Engineer: The target is a toxin from Actinomycetes: MSFFDDDTAQPEEDFDRIEVDMTIKASVEDVWGIVAEPGWWVNDGPVGDHEVTRDEHGYYRVNDPEAGEWLVEKGDEDPMDIVSFRWYPLASDELPEDASTSIEISLSEEGSGIAVHVEESGFSAIAEDDASARSICEDELAMWEVALAAVKAHLEA

The starting minibinder is: SVRLLPKRTQLYVIQGALKRQIDEGRDKLENGEEVSIEELEKAIRTHKIITEMIELVSEAIEEEENQ

Predicted starting complex, target first:
């Protein structure tokens, strides 16, 4: 049994889904104001740099000049509690459903802060094979960890 | 930079979509169904290009990690 250097990633999963957790010492309102926004997560710099527009079909087009363009569909939300998104990493008006992932972000109290729980799934359907699905899982996990660390640094400053 | 990770994810998404398109086209040919040979060949060529781009981005990521 390895000691725990990446226990948040994949103990029960094949390569279809990931989970990431981060506790942020801030109010639920401040955390929600960031994590409920479409596409906040593709970021390795200061929070809040994305240009977001809404297209004629109701999708959010998110553009980062370094990270690229993508589309996000915002699902149902229960404010301060849970929000869902569907992420289309291709910024295309002709989006097949199998070129997207499902994201769920939920908040809960943890000590004096807010635990942010992120789940992303659907990698097996979009990947060419198991090796690609594994690579996407590893890439997305690293992305979420960096994005959440940036939010934590921002809100706890 | 972790910003290359979203770009590699985009390429994997394109690669997977192209593979499914190619598989569908090949299945139609095997079943005698109508298929555009031109579009199938374009998908195959594009898939190879995307696979090569994934390799290049992967090399760039590895170089950054070795800095």

Analyst: All structures and outcomes here are computed predictions, not measurements.

Engineer: Is a gain, a loss or no change predicted from G16E+K19Q?

Analyst: A large loss. In the binder's first helix, Gly16 grazes target residues 126–128 and Lys19 rests against target Glu128. The candidate cannot be placed reliably, so its contacts are unknown. Glutamate may crowd that loop or repel Glu128, especially with the lysine's charge gone. The starting design remains the baseline.

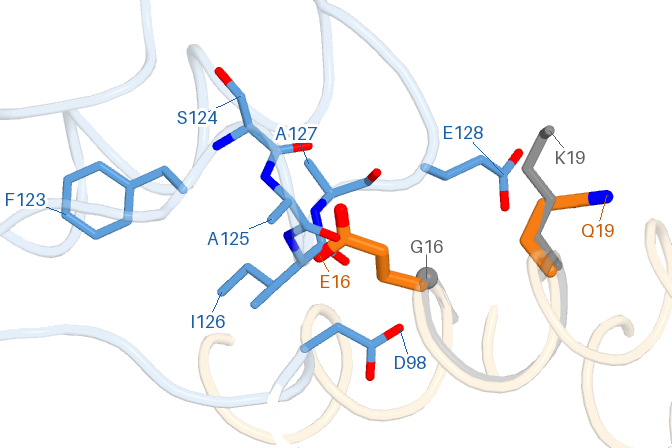
G16E+K19Q overlaid on the earlier pose near target Ile126, Ala127 and Glu128, with old side chains gray, new ones orange and target residues blue. In every panel, a dashed line is a polar contact in that particular model; only those that persist from model to model count as bonds in the text.

Engineer: Weaker or stronger in the predictions: the binder with P6L+H47Y?

Analyst: Stronger. Binder Pro6 touches only target Val42, while leucine also reaches Ala67, Trp70 and Trp87, plausibly filling a hydrophobic pocket. On the binder's second helix, Tyr47 keeps histidine's hydrogen bond to target Glu128 and adds packing against it. Either could help, and both enter the baseline.

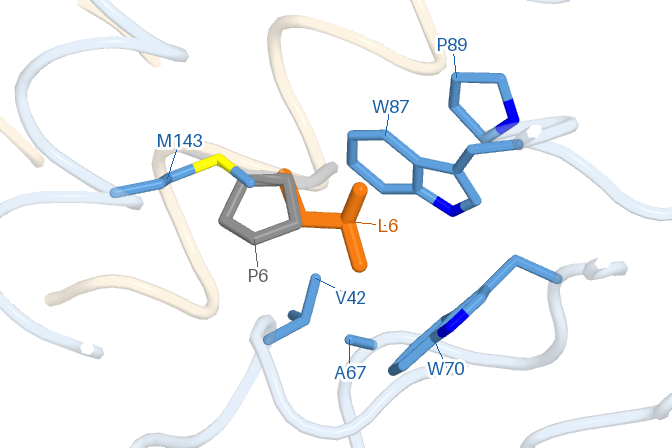
P6L among target Val42, Ala67, Trp70 and Trp87.

Engineer: Is R8K+R20K predicted to strengthen or weaken binding?

Analyst: To weaken it, so the baseline stays. Binder Arg8 forms a salt bridge with target Asp139, which the shorter lysine hardly reaches. Binder Arg20 pairs with target Glu97 and hydrogen-bonds to the Ala125 and Ile126 backbones; lysine trades all that for a bridge to Asp98.

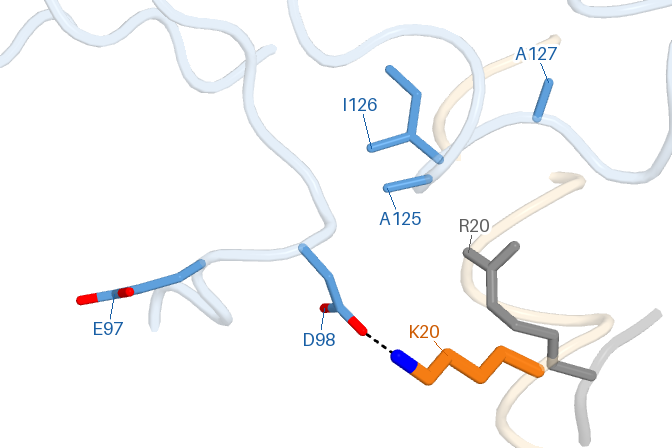
R20K near target Glu97, Asp98, Ala125 and Ile126.

Engineer: Assess whether Q10T+A43V is likely to gain or lose affinity.

Analyst: Likely to lose it, and neither is kept. Binder Gln10 hydrogen-bonds to the backbones of target Ala67 and Pro89 and touches Leu90. Threonine bonds to target Trp70 instead, perhaps too short to span those loops. Binder position 43 makes no lasting contact either way, though an indirect effect is possible.

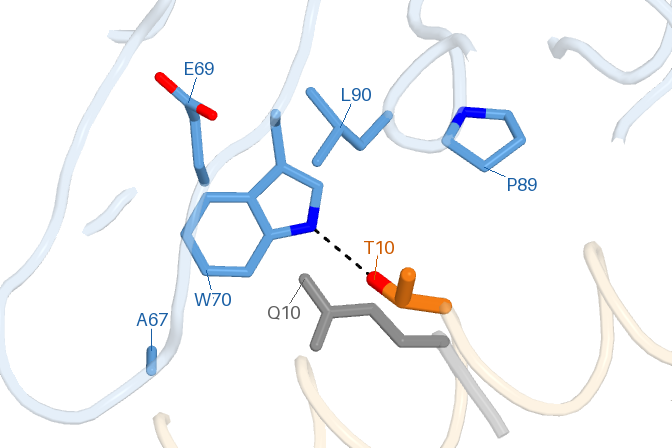
Q10T beside target Ala67, Trp70, Pro89 and Leu90.

Engineer: Does V2K+R20F improve predicted binding?

Analyst: No, it makes it far worse. Binder Lys2 keeps valine's packing against target Met143 and Val146, but hydrogen bonding shifts from Asp44 to the Trp41 and Asn43 backbones. Binder Phe20 loses arginine's salt bridge and hydrogen bonds without finding a stable partner, suggesting that this acidic patch suits a positive side chain. Both are dropped.

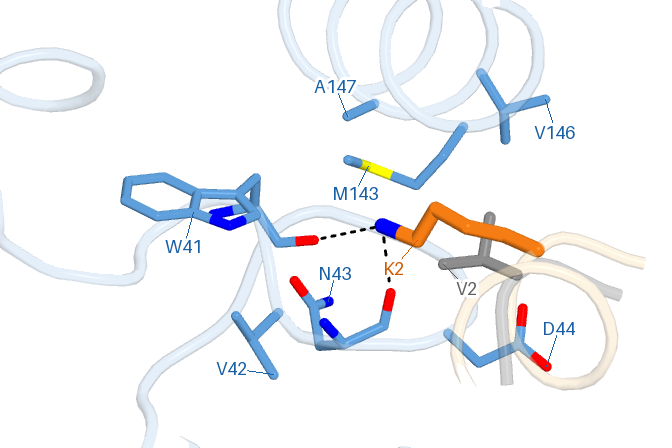
V2K near target Trp41, Asn43, Asp44, Met143 and Val146.

Engineer: Would V2A+Q15K be a predicted step backward?

Analyst: No, more like standing still, so the baseline holds. Binder Ala2 retains valine's backbone hydrogen bond to target Asp44 and contact with Val146, but loses Met143. Binder Lys15 turns glutamine's packing against target Glu128 into a salt bridge. The effects may be small, or may cancel.

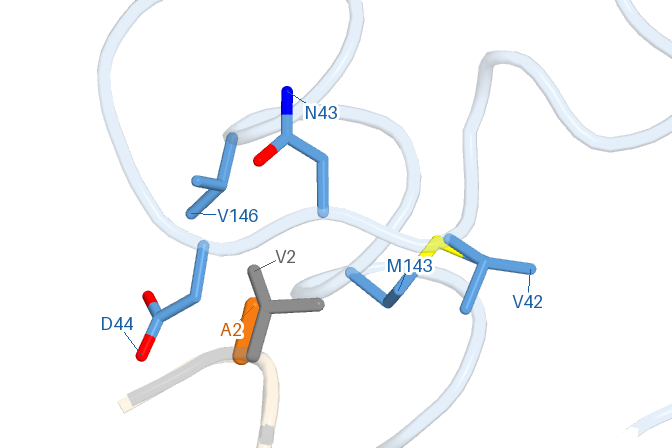
V2A beside target Asp44, Met143 and Val146.

Engineer: Gain, loss or no change expected from S1M+L5E?

Analyst: A large loss, and both are discarded. Binder Ser1 only brushes target Asp44, while binder Leu5 lies against target Asp139. No dependable placement emerges for the candidate. Repulsion between the new glutamate and Asp139 is plausible, but the methionine's effect cannot be separated.

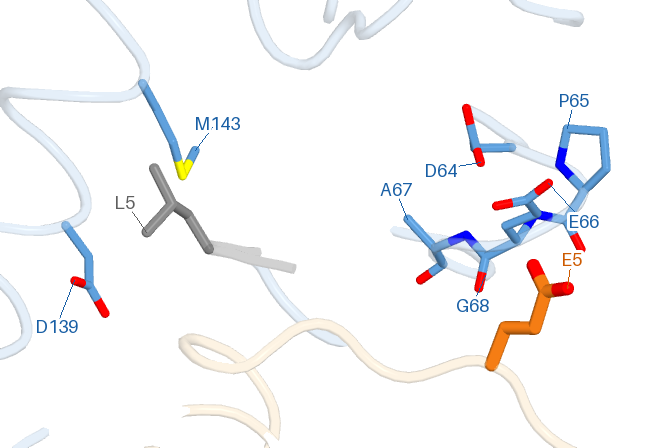
L5E overlaid on the earlier pose, with target Glu66, Asp139 and Met143.

Engineer: Is modelled binding weaker or stronger with L5G+R8I?

Analyst: Much weaker, so neither stays. Target Asp139 loses both the packing of binder Leu5 and the salt bridge from binder Arg8; their replacements scarcely reach it. Binder Thr9 also loses its hydrogen bond to target Glu140. Glycine may additionally loosen the helix.

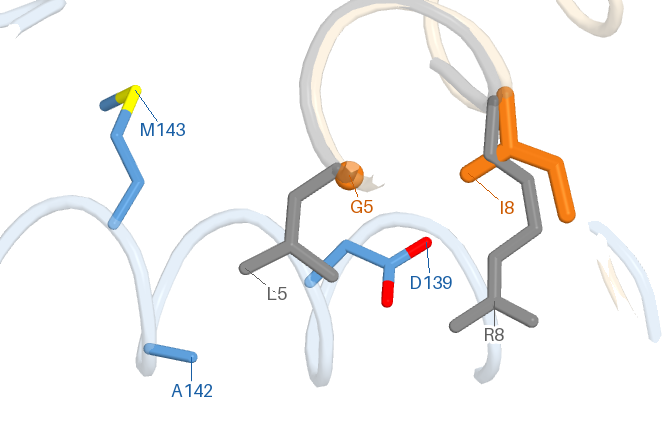
L5G+R8I opposite target Asp139, Ala142 and Met143.

Engineer: Is T9L+R20K predicted to strengthen or weaken binding?

Analyst: To strengthen it, and both join the baseline. Binder Thr9 touches target Pro89 and hydrogen-bonds to Glu140. Leucine gives up that bond but nestles against Trp87, Pro89 and Ile136. Binder Lys20 bridges to target Asp98 instead of Glu97 and keeps the bond to Ala125's backbone. R20K also appears in an earlier losing pair, so leucine's hydrophobic fit is the likelier cause, though it is not isolated.

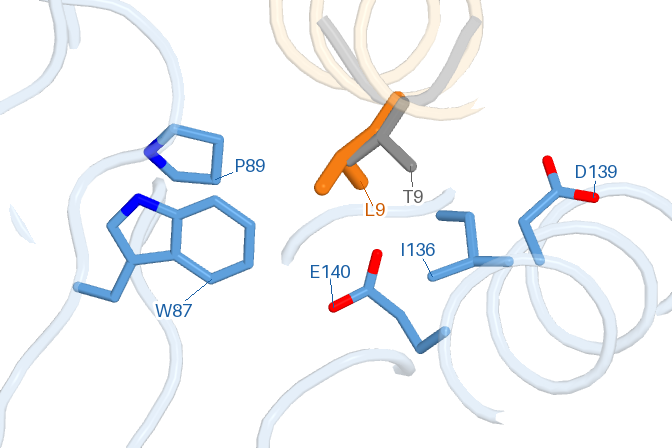
T9L among target Trp87, Pro89, Ile136 and Glu140.

Engineer: Is V2Y+L5K likely to gain or lose affinity?

Analyst: Likely neither, leaving the baseline unchanged. Binder Tyr2 gives up valine's contact with target Val146, lies along residues 42–44 and hydrogen-bonds to His50 and Asp64. Binder Lys5 leans on target Asp139 as leucine does. New hydrogen bonds need not bring a net benefit.

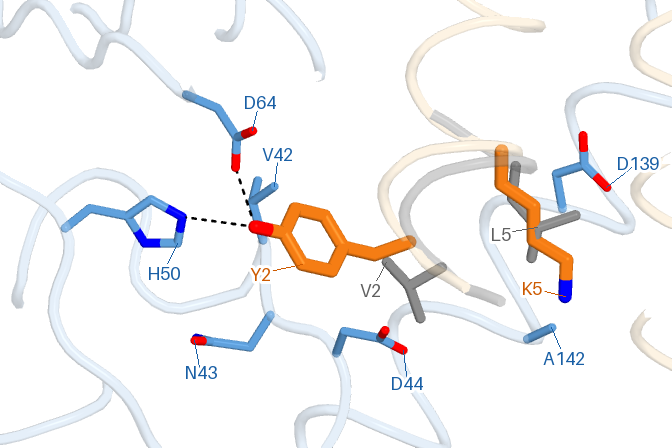
V2Y+L5K near target Asp44, His50, Asp64 and Asp139.

Engineer: Does L6Y+A17M improve computed binding?

Analyst: Yes, and both are carried forward. Binder Tyr6 keeps leucine's contacts with target Ala67, Trp70 and Trp87, adds Val42 and Pro89, and hydrogen-bonds to the Glu69 and Pro89 backbones. A ring tipped with a hydroxyl seems suited to this hydrophobic pocket with polar edges. Binder Ala17 sits against target Pro96, while methionine only skims Pro96 and Ala99. That points toward tyrosine without proving it responsible.

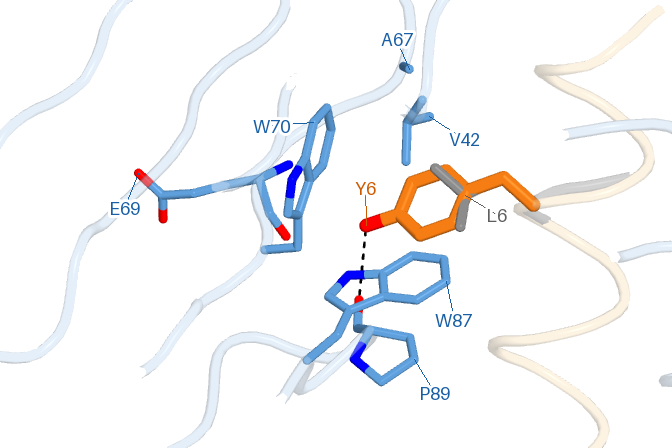
L6Y among target Val42, Glu69, Trp70, Trp87 and Pro89.

Engineer: Would R8K+L9F be a step backward?

Analyst: Yes, predicted binding worsens, and the baseline stands. Binder Lys8 preserves the salt bridge to target Asp139 this time. Binder Phe9 keeps leucine's partners and adds target Ile126 and Glu140, while binder Arg3 loses its backbone bond to target Asp44. These contacts do not clearly explain the loss; the ring may be too bulky.

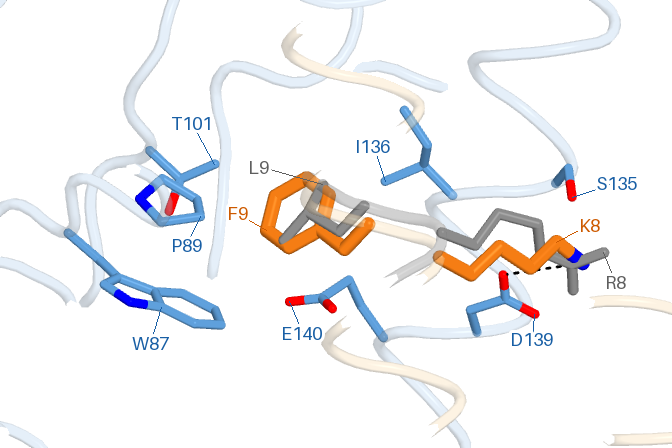
R8K+L9F beside target Trp87, Pro89, Ile136 and Asp139.

Engineer: A predicted gain, loss or no change from L9A+Y47W?

Analyst: A large loss, so neither is retained. Binder Ala9 touches only target Glu140, abandoning Trp87, Pro89 and Ile136 and probably leaving a hydrophobic gap. Binder Trp47 still hydrogen-bonds to target Glu128 but lacks tyrosine's packing, which may also matter.

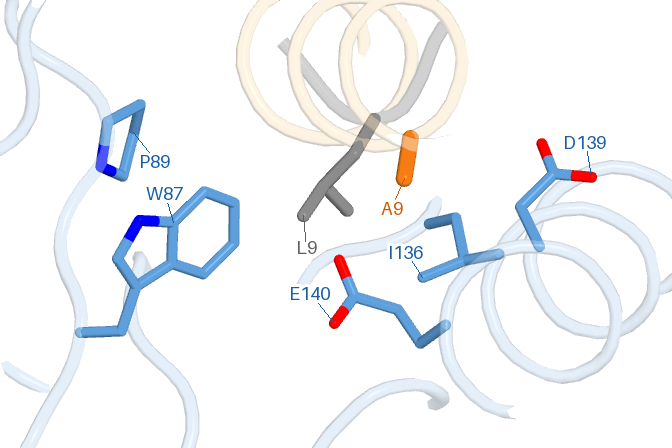
L9A near target Trp87, Pro89, Ile136 and Glu140.

Engineer: Weaker or stronger: the binder with R3Q+Q10L?

Analyst: Predicted to be far weaker, and both are set aside. Binder Gln3 touches target Glu66 and Asp44 but loses arginine's salt bridge to the former and backbone hydrogen bond to the latter. Binder Leu10 still meets target Leu90, but its side chain cannot make glutamine's bond to the Pro89 backbone. Packing apparently does not replace these polar links.

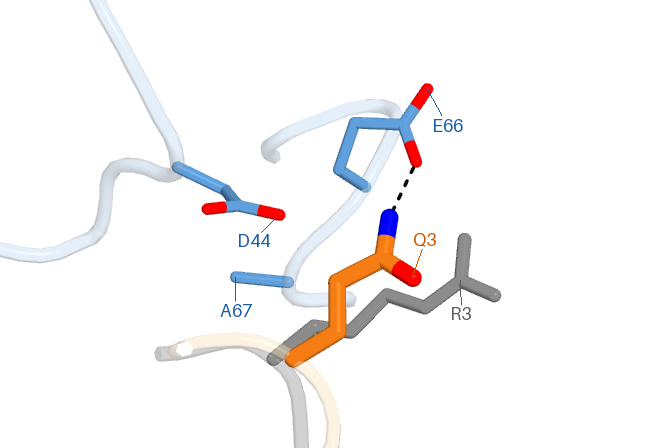
R3Q beside target Asp44, Glu66 and Ala67.

Engineer: Is Y6T+L9R predicted to strengthen or weaken binding?

Analyst: To weaken it greatly, so the baseline stays. Of tyrosine's partners, binder Thr6 retains only target Trp87. Binder Arg9 forms salt bridges with target Glu120 and Glu140 and hydrogen bonds with Thr101 and the Trp87 backbone, but loses leucine's packing against Pro89 and Ile136. Those bonds probably cannot repay emptying one pocket and burying a charge next door.

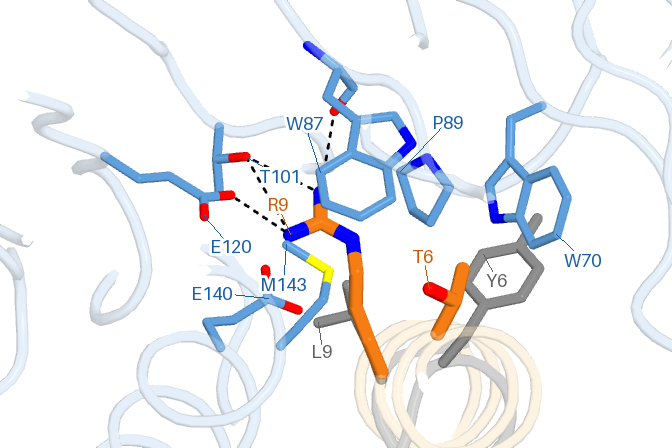
Y6T+L9R among target Trp70, Trp87, Thr101, Glu120 and Glu140.

Engineer: Assess the likely affinity change from Y12K+K20L.

Analyst: Likely a large drop, and neither is kept. Binder Tyr12 lies along target Ser132, Ser135 and Ile136. Lysine preserves its hydrogen bond to Ser135 but packs only against Ile136, presumably covering that helix less well. Binder Leu20 loses lysine's links to target Asp98 and Ala125, echoing the phenylalanine there.

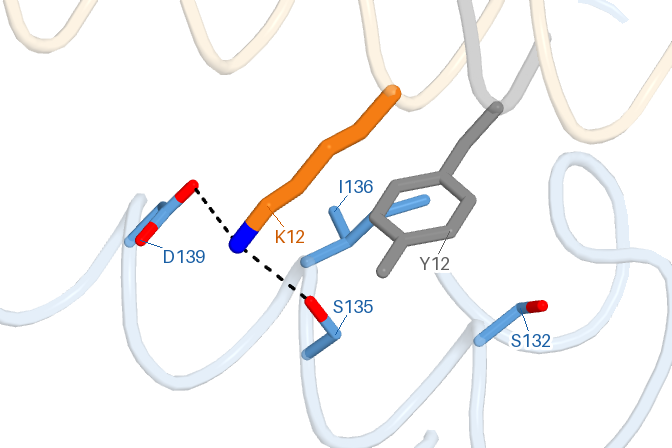
Y12K alongside target Ser132, Ser135 and Ile136.

Engineer: Does L5M+Q10R improve predicted binding?

Analyst: No, it makes it worse, and the baseline holds. Binder Met5 matches leucine's contacts with target Asp139 and Ala142. Binder Arg10 keeps glutamine's contacts and adds a bond to target Ala67's backbone. Binder Tyr6 loses its bond to target Glu69, so arginine may disturb that pocket; otherwise the contacts explain little.

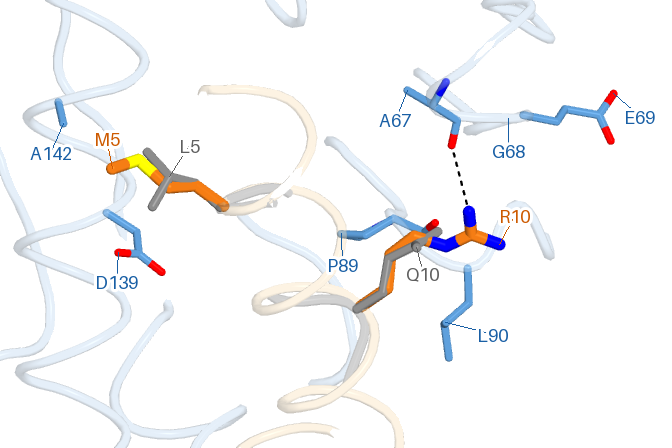
L5M+Q10R near target Ala67, Glu69, Pro89, Asp139 and Ala142.

Engineer: Which design comes out best overall?

Analyst: The one carrying P6Y+T9L+A17M+R20K+H47Y relative to the start. It is predicted to bind far better, with a confidently modelled interface: SVRLLYKRLQLYVIQGMLKKQIDEGRDKLENGEEVSIEELEKAIRTYKIITEMIELVSEAIEEEENQ

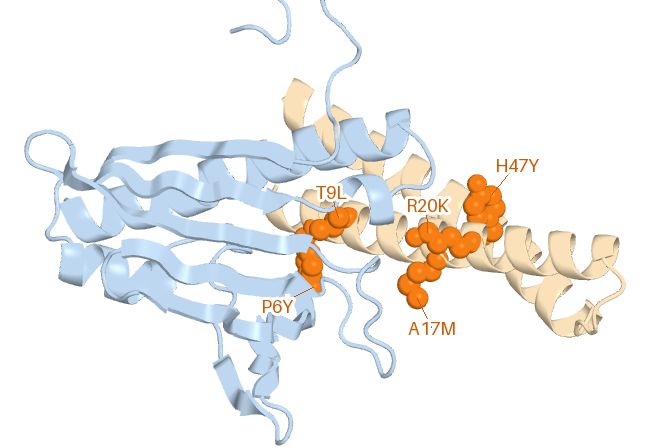
The final complex, with the target pale blue, the binder pale orange and side chains that differ from the start as orange spheres.

Engineer: What does this target want from a binder?

Analyst: The predictions favor a helix with a snug hydrophobic center. Binder Tyr6 fills the pocket at target Trp70 and Trp87 while bonding to nearby backbone, and binder Leu9 fits against target Trp87, Pro89 and Ile136. Binder Gln10 supplies a neutral hydrogen bond donor, Tyr12 a ring against the target's helix, and Val13 and Ile14 nonpolar cover for target Leu90.

Around that center, they favor positive side chains facing acidic ones: binder Arg3, Arg8 and Lys20 opposite target Glu66, Asp139 and Asp98, respectively. Binder Tyr47 adds packing and a hydrogen bond at target Glu128, while binder positions 2 and 15 appear more tolerant.

Because the substitutions come in pairs, individual blame is uncertain. Still, the predictions disfavor binders that shrink position 6 or 9, put a ring or charge at 9, or replace Arg3, Arg8, Gln10 or Tyr12. They also argue against glycine at 5, glutamate at 5 or 16, and a hydrophobic side chain at 20.